Biochemist: The target is a barstar (barnase inhibitor) domain-containing protein from Ruminococcus: MSDYVEIIENDGSLDVMFYIDRDEIMAIGEELAAINANAYMNGYNWQALLDCYITKFAPGLAFAFEADSEADMFAAYFEKSEEGARNAMTLVNIIKSLIEDKQKLFRFVSEYGDEVDWD

The starting nanobody, numbered sequentially like the target, is: QVQLQESGGGTVQPGGSLKLSCSAAPEFSFRRFVMGWFRQAPGQEREFVAGIDNNGGDEYYADSVKGRFTISRDNAMNAVYLQMNSVKAEDTAVYYCAAVSRFKRGGKRRRKNYWGQGTQVTVSS

Backbone model:
């Protein structure tokens, strides 16, 4: 079970919470900095990376949520519905796929990092 | 509040063509948004049809419409279009315009999404 990403049900939304301050996530962030100098991988950088990835590979999902980020966290808000729950799980699975397959993540940043709006 | 307005819906024969338009008030500038089209047939979930990045570069299509539909934008006219060619009965649906902003203000990143009211497209033989 990952301790860095979860879905929380709130009064108005289903929230995907991605915790940047977890040791595993911080270690990956340090490796990404060696690939792209703009990737210092706080929550703002993770949101920027995910925005690029989702638009390219899951464009329908890009329209399914609103989001905020902080220095240590990225939060995405989905509607409380069957469709919203499926979309929230899709985002969780995208995040997990990038964290669990570092070679996939590193290739993406190497190839598309200059298209990411890092700051 | 952003209000997206679709137009151009109607009845079209199988194999025919139809062009949908999406517009908004001048204060809402489409050049800053990722824009898209979705559709929903009765009893179905709303599904993605096409999207276009906010710099006018990359276009994205659902597999079911690839090669038949074309999304485009005209930032000077503040409009987004969906050209529907070679239409099929399965294209019958209400079509929705959608927008996603990516604002960077006060050191924060925010995403907000916006939806139009929809326009009916009916493919009838």
């Amino acid at each position: 079970m990952s301790d860095y990403v979860e879905i929380i049900e709130n009064d108005g939304s289903l929230d995907v919470m991605f915790y940047i301050d977890r040791d595993e996530i911080m270690a990956i962030g340090e490796e990404l900095a060696a690939i792209n100098a703009n990737a210092y991988m706080n929550g703002y950088n993770w949101q920027a990376l995910l925005d690029c990835y989702i638009t390219k590979f899951a464009p329908g999902l890009a329209f399914a949520f609103e989001a905020d980020s902080e220095a240590d966290m990225f939060a995405a808000y989905f509607e409380k519905s069957e469709e919203g729950a499926r979309n929230a799980m899709t985002l969780v699975n995208i995040i997990k796929s990038l964290i669990e397959d570092k070679q996939k993540l590193f290739r993406f940043v190497s190839e598309y990092g200059d298209e990411v709006d890092w700051d | 509040q952003v209000q997206l307005q679709e137009s151009g819906g109607g009845t079209v024969q199988p194999g025919g063509s139809l062009k949908l338009s999406c517009s908004a008030a001048p204060e809402f500038s489409f050049r800053r948004f990722v824009m898209g089209w979705f559709r929903q047939a009765p009893g179905q979930e709303r599904e993605f049809v096409a999207g276009i990045d906010n710099n006018g570069g990359d276009e994205y299509y659902a597999d079911s419409v690839k090669g038949r539909f074309t999304i485009s934008r005209d930032n000077a006219m503040n409009a987004v279009y969906l050209q529907m060619n070679s239409v099929k009965a399965e294209d019958t649906a209400v079509y929705y315009c959608a927008a996603v902003s990516r604002f960077k203000r006060g050191g924060k990143r925010r995403r907000k999404n916006y939806w139009g009211q929809g326009t009916q497209v009916t493919v009838s033989s």

Structural biologist: All structures and outcomes here are computed predictions, with no experimental confirmation.

Biochemist: For the first round, tell me if G107W in the binder compromises binding.

Structural biologist: No, predicted binding is intact and about the same. This CDR3 glycine only grazes target Y44, whereas tryptophan lies against it. The added aromatic contact brings no clear benefit, so the starting design remains the baseline.

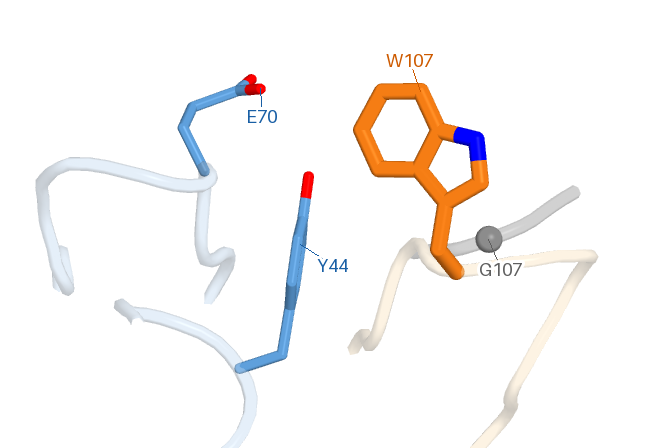
G107W is shown with target Y44 and E70, with the old residue in gray, the new one in orange and target residues in blue. Dashes in these pictures mark polar contacts in a single prediction; the description keeps to bonds found in a majority of the models.

Biochemist: Relative to the baseline, would R110Y+R111Y+N113Q be expected to raise or lower binding?

Structural biologist: Lower it, most likely by a lot. In the baseline's CDR3, R110 forms a salt bridge with target D68, and R111 forms one with target D51 while hydrogen-bonding to the backbone of A62 and F65. Binder N113 bonds to the backbone of target F63. The variant cannot be placed reliably, so its contacts are unknown. Losing two positive charges facing acidic residues is a plausible cause, but no single change can be blamed. The baseline stays.

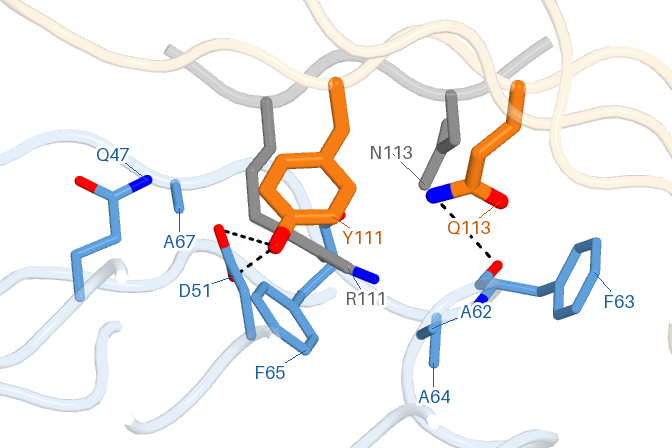
R111Y and N113Q are shown with target residues including D51, A62, F63 and F65.

Biochemist: Can I order R109I+R111H+K112I without worrying about losing binding?

Structural biologist: No, predicted binding drops, so keep the baseline. In CDR3, I109 still touches target Y44 but loses arginine's salt bridge to D117. H111 offers target D51 a hydrogen bond in place of a salt bridge, and I112 scarcely reaches target E66, where the lysine rested. Removing three positive charges probably suits this acidic surface poorly, though they need not matter equally.

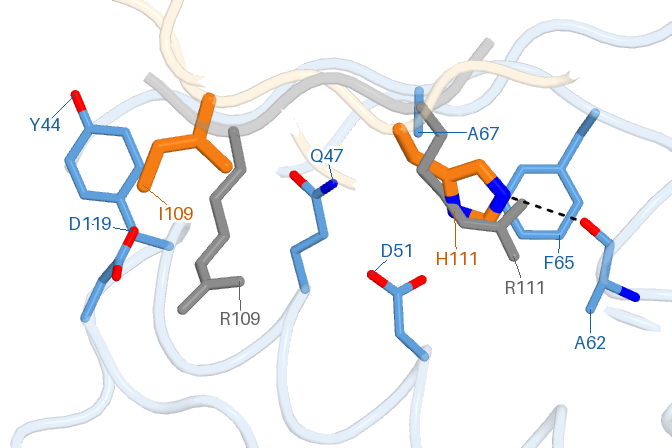
R111H and R109I are shown with target residues including Y44, D51, F65 and D119.

Biochemist: Assess whether G36E+Y60F+R109N is likely to gain or lose affinity.

Structural biologist: It is predicted to lose a great deal, and is set aside. Binder G36 in CDR1 lies just beside target F63, where a larger, charged residue may fit badly. Y60 in CDR2, which rests on target T55, K56 and P59, loses its hydroxyl, and position 109 loses the charge that pairs with target D117. No dependable arrangement of the complex emerges, so the cause stays uncertain.

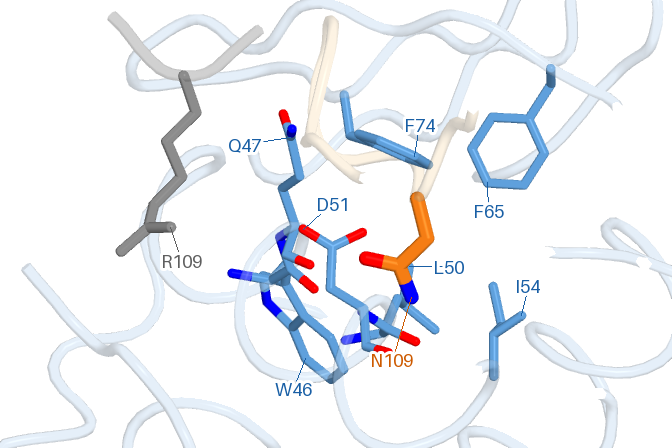
R109N is shown with the variant laid onto the earlier design's pose, near target residues including Q47, L50, D51 and F65.

Biochemist: Does Y60E outperform the baseline at binding?

Structural biologist: No, it underperforms in the prediction and is dropped. Glutamate keeps contact with target K56 and P59 but loses T55, and forms no salt bridge with the lysine. I infer that this helical patch prefers a broad ring to a carboxylate.

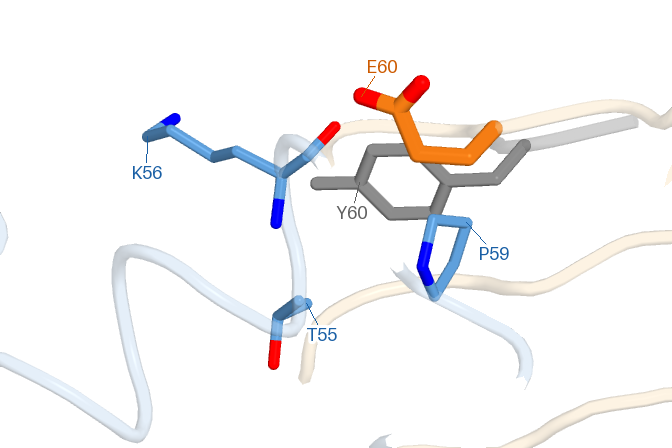
Y60E is shown with target T55, K56 and P59.

Biochemist: How should F33K be ranked against the baseline?

Structural biologist: Above it for predicted binding, so it becomes the new baseline. Neither residue at this CDR1 position holds a steady contact with the target. Elsewhere, binder R102 gains contact with target A48, and binder K104 loses its salt bridge to target D117. Extra positive charge may suit an acidic target, but the contacts don't explain the gain.

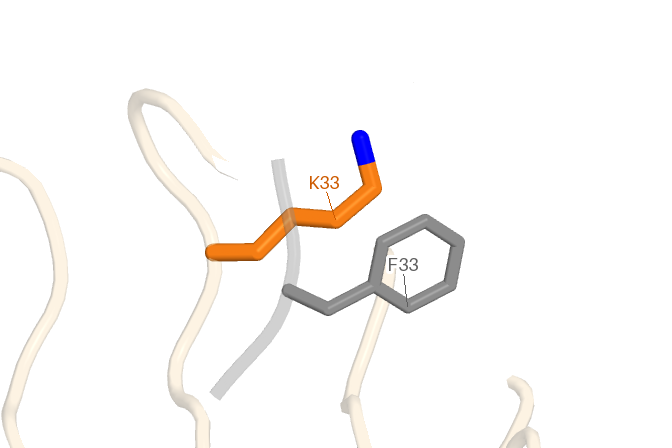
F33K is shown with no target residue close enough to be drawn.

Biochemist: Tell me if V34L+K112R compromises binding.

Structural biologist: It doesn't; it strengthens predicted binding, and both changes carry forward. L34 in CDR1 touches target T55 and F63, as valine does. In CDR3, K112 merely leans on target E66, whereas arginine adds salt bridges to E66 and D68 and a hydrogen bond to the A67 backbone. Its guanidinium group can engage several partners at once, an appealing explanation, although the larger leucine may also contribute.

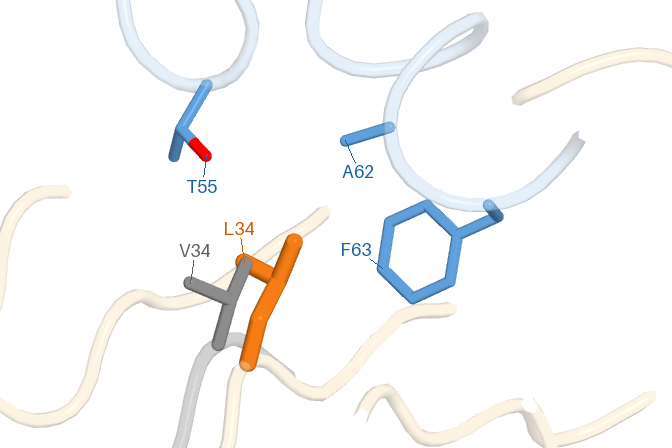
V34L is shown with target T55, A62 and F63.

Biochemist: Would R102I+R109V+N113V be expected to raise or lower binding relative to that baseline?

Structural biologist: Raise it, most likely, and all three CDR3 changes join the baseline. I102 gives up a salt bridge to target D51. V109 gives up those to target D117 and D119 but keeps the Y44 contact and the backbone bond to S69. V113 trades hydrogen bonds to the target backbone for packing against F63, while its own backbone still bonds to E66.

Added nonpolar contact may help, as may valine's preference for an extended backbone alongside a target strand. The contributions can't be separated, but those salt bridges appear dispensable in this combination.

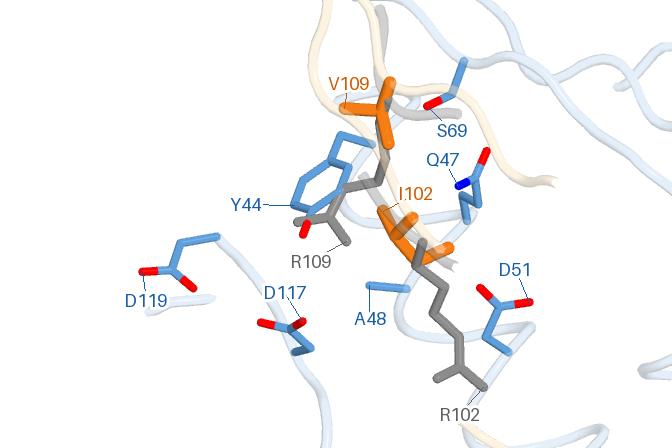
R109V and R102I are shown with target residues including Y44, D51, S69 and D117.

Biochemist: Can I order K104R without risking binding?

Structural biologist: Binding is predicted to hold steady. The CDR3 lysine only skims target Y44 and D119, and arginine similarly skims D117 and D119. Neither engages firmly, and the baseline stands.

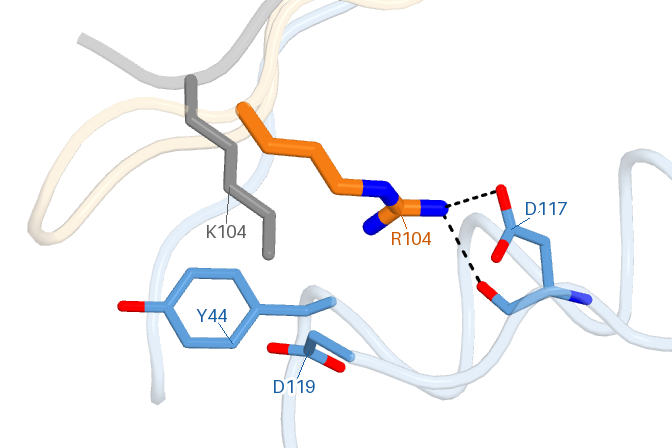
K104R is shown with target Y44, D117 and D119.

Biochemist: Assess whether R110L is likely to gain or lose affinity.

Structural biologist: Likely neither; modelled affinity holds. In this baseline, binder R110 has only glancing contact with target A67 and D68, so its charge probably contributes little. Leucine settles against D68 without a clear advantage and is not kept.

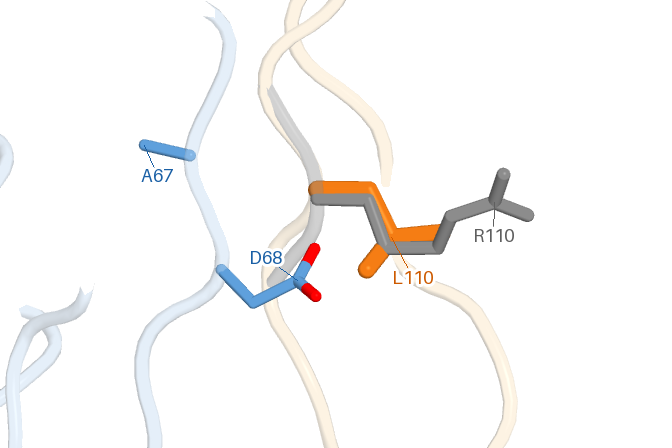
R110L is shown with target A67 and D68.

Biochemist: Does Y60F+A98L+R112M outperform the baseline?

Structural biologist: No, they are predicted to perform alike, so the baseline stays. Binder F60 keeps the contacts with target T55, K56 and P59, suggesting that the ring matters more than the hydroxyl. L98 in CDR3 touches target F63, as alanine does. M112 stays against target E66 but loses the D68 salt bridge and A67 hydrogen bond. Meanwhile, binder R110 gains a salt bridge to E66, so gains and losses may cancel.

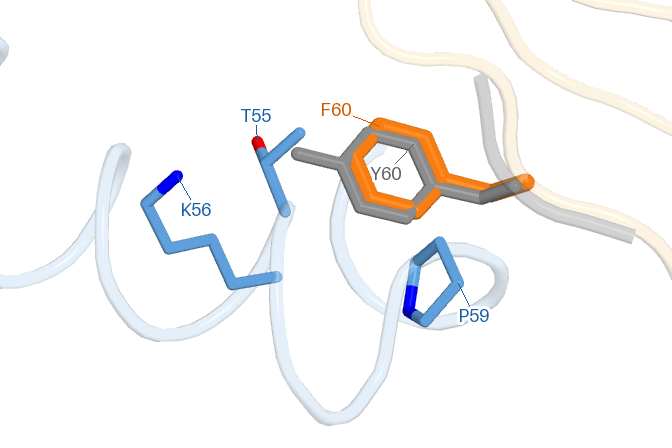
Y60F is shown with target T55, K56 and P59.

Biochemist: Where does N55K+K104R rank against the baseline?

Structural biologist: Level with it in predicted binding, and neither change is kept. N55 in CDR2 hardly reaches target E115, while lysine rests against it and bonds to its backbone, without a salt bridge. Binder R104 only brushes target D119. Polar contacts compete with water, which may be why the extra bond earns so little.

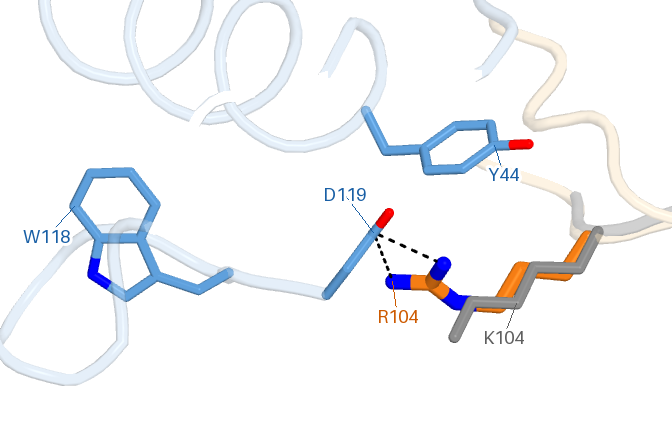
K104R is shown with target Y44, W118 and D119.

Biochemist: Tell me if G56N+K108R+R110L compromises binding.

Structural biologist: No, computed binding is about the same, leaving the baseline in place. N56 in CDR2 just reaches target E115, where glycine has no steady contact. R108 in CDR3 keeps lysine's salt bridge with target E70 and adds one with D68, which binder L110 also touches. Adding a charge pair while removing a nearby positive charge brings no evident net gain.

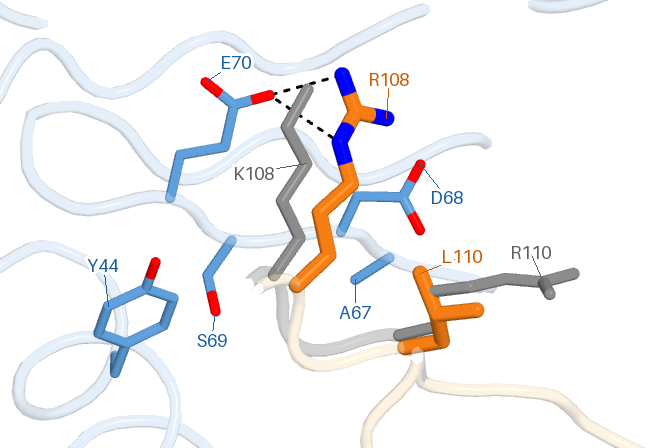
K108R and R110L are shown with target Y44, A67, D68, S69 and E70.

Biochemist: Relative to the baseline, would Y60D+A98L+R111H raise or lower binding?

Structural biologist: Lower it sharply, according to the prediction, so none carries forward. Binder D60 retains only target P59, losing T55 and K56. H111 keeps the bonds to the target backbone, but its salt bridge with D51 becomes a hydrogen bond. L98 still meets target F63.

A98L is tolerated in an earlier combination, while an acid at 60 and histidine at 111 each appear in other losing rounds. That makes those two the likelier causes, though this round isolates neither.

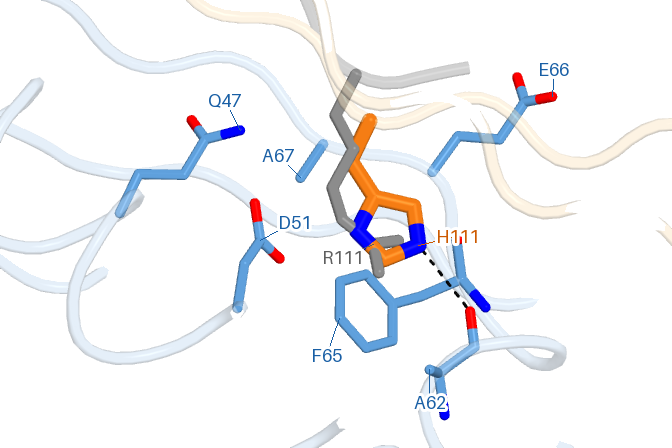
R111H is shown with target residues including D51, A62, F65 and A67.

Biochemist: Can I order G56N+K104R+K108R and expect to keep binding?

Structural biologist: Yes, predicted binding holds steady. Binder N56 now hydrogen-bonds to target E115. R104 goes beyond lysine's light touch, forming a salt bridge with target D117 and bonds to the D117 and D119 backbone, while R108 keeps the pairing with target E70. The cost of immobilizing flexible side chains may offset the new bonds. The baseline is unchanged.

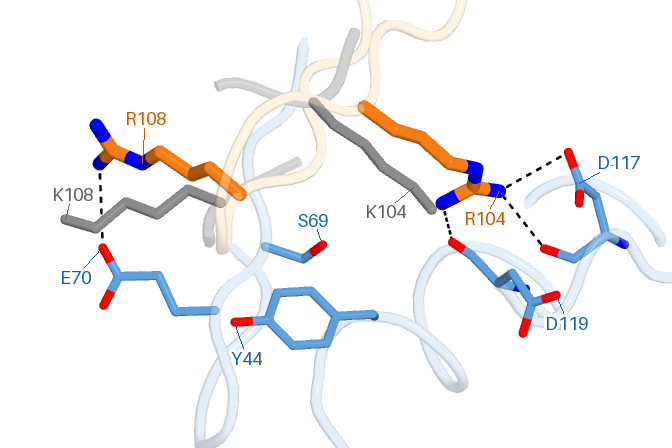
K104R and K108R are shown with target Y44, S69, E70, D117 and D119.

Biochemist: Assess whether N55K+K108R is likely to gain or lose affinity.

Structural biologist: Likely neither; affinity is expected to hold, and the baseline stays. Binder K55 again lies against target E115 and bonds to its backbone. R108 touches target E70, but here without lysine's salt bridge, so arginine seems to offer no consistent advantage there.

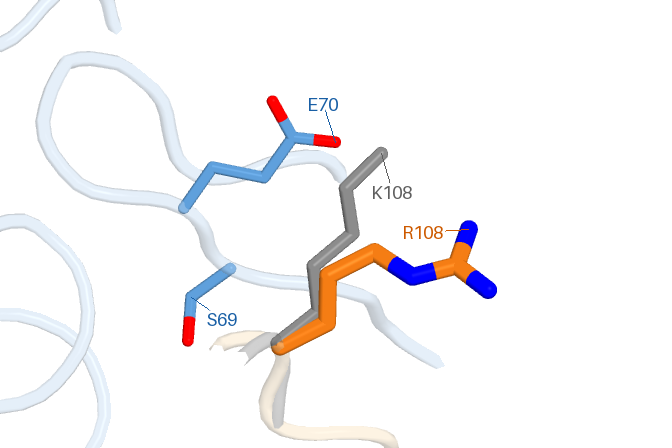
K108R is shown with target S69 and E70.

Biochemist: Which design is best overall?

Structural biologist: The one carrying F33K+V34L+R102I+R109V+K112R+N113V. Its predicted binding is far better than the starting design's, and its interface is modelled with confidence: QVQLQESGGGTVQPGGSLKLSCSAAPEFSFRRKLMGWFRQAPGQEREFVAGIDNNGGDEYYADSVKGRFTISRDNAMNAVYLQMNSVKAEDTAVYYCAAVSIFKRGGKVRRRVYWGQGTQVTVSS

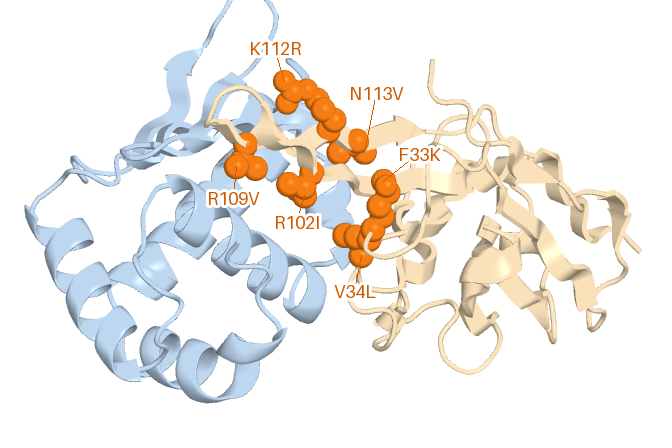
The whole final complex is shown with the target in pale blue, the binder in pale orange and side chains that differ from the start as orange spheres.

Biochemist: What does this target want from a binder?

Structural biologist: The predictions favor a nonpolar cradle around target F63, supplied by binder L34, F38, A98, V100, V113 and W115. Beside it, they favor an aromatic ring at binder position 60, covering target T55, K56 and P59.

They also favor CDR3 running along the target strand from E66 to E70, held by backbone bonds from binder 109, 111 and 113. Arginine at 111 looks central, since it pairs with target D51 and every variant replacing it fares worse, though always alongside other changes. Valines at 109 and 113, isoleucine at 102 and arginine at 112 belong to winning combinations, although methionine at 112 is tolerated in one set. Lysine at 33 helps on its own, without steady contact.

The predictions argue against an acid at binder 60, against replacing R111 and, less certainly, against glutamate at 36. Extra polar contacts from binder 55, 56, 104 and 108, or extra bulk at 107, bring no clear predicted gain.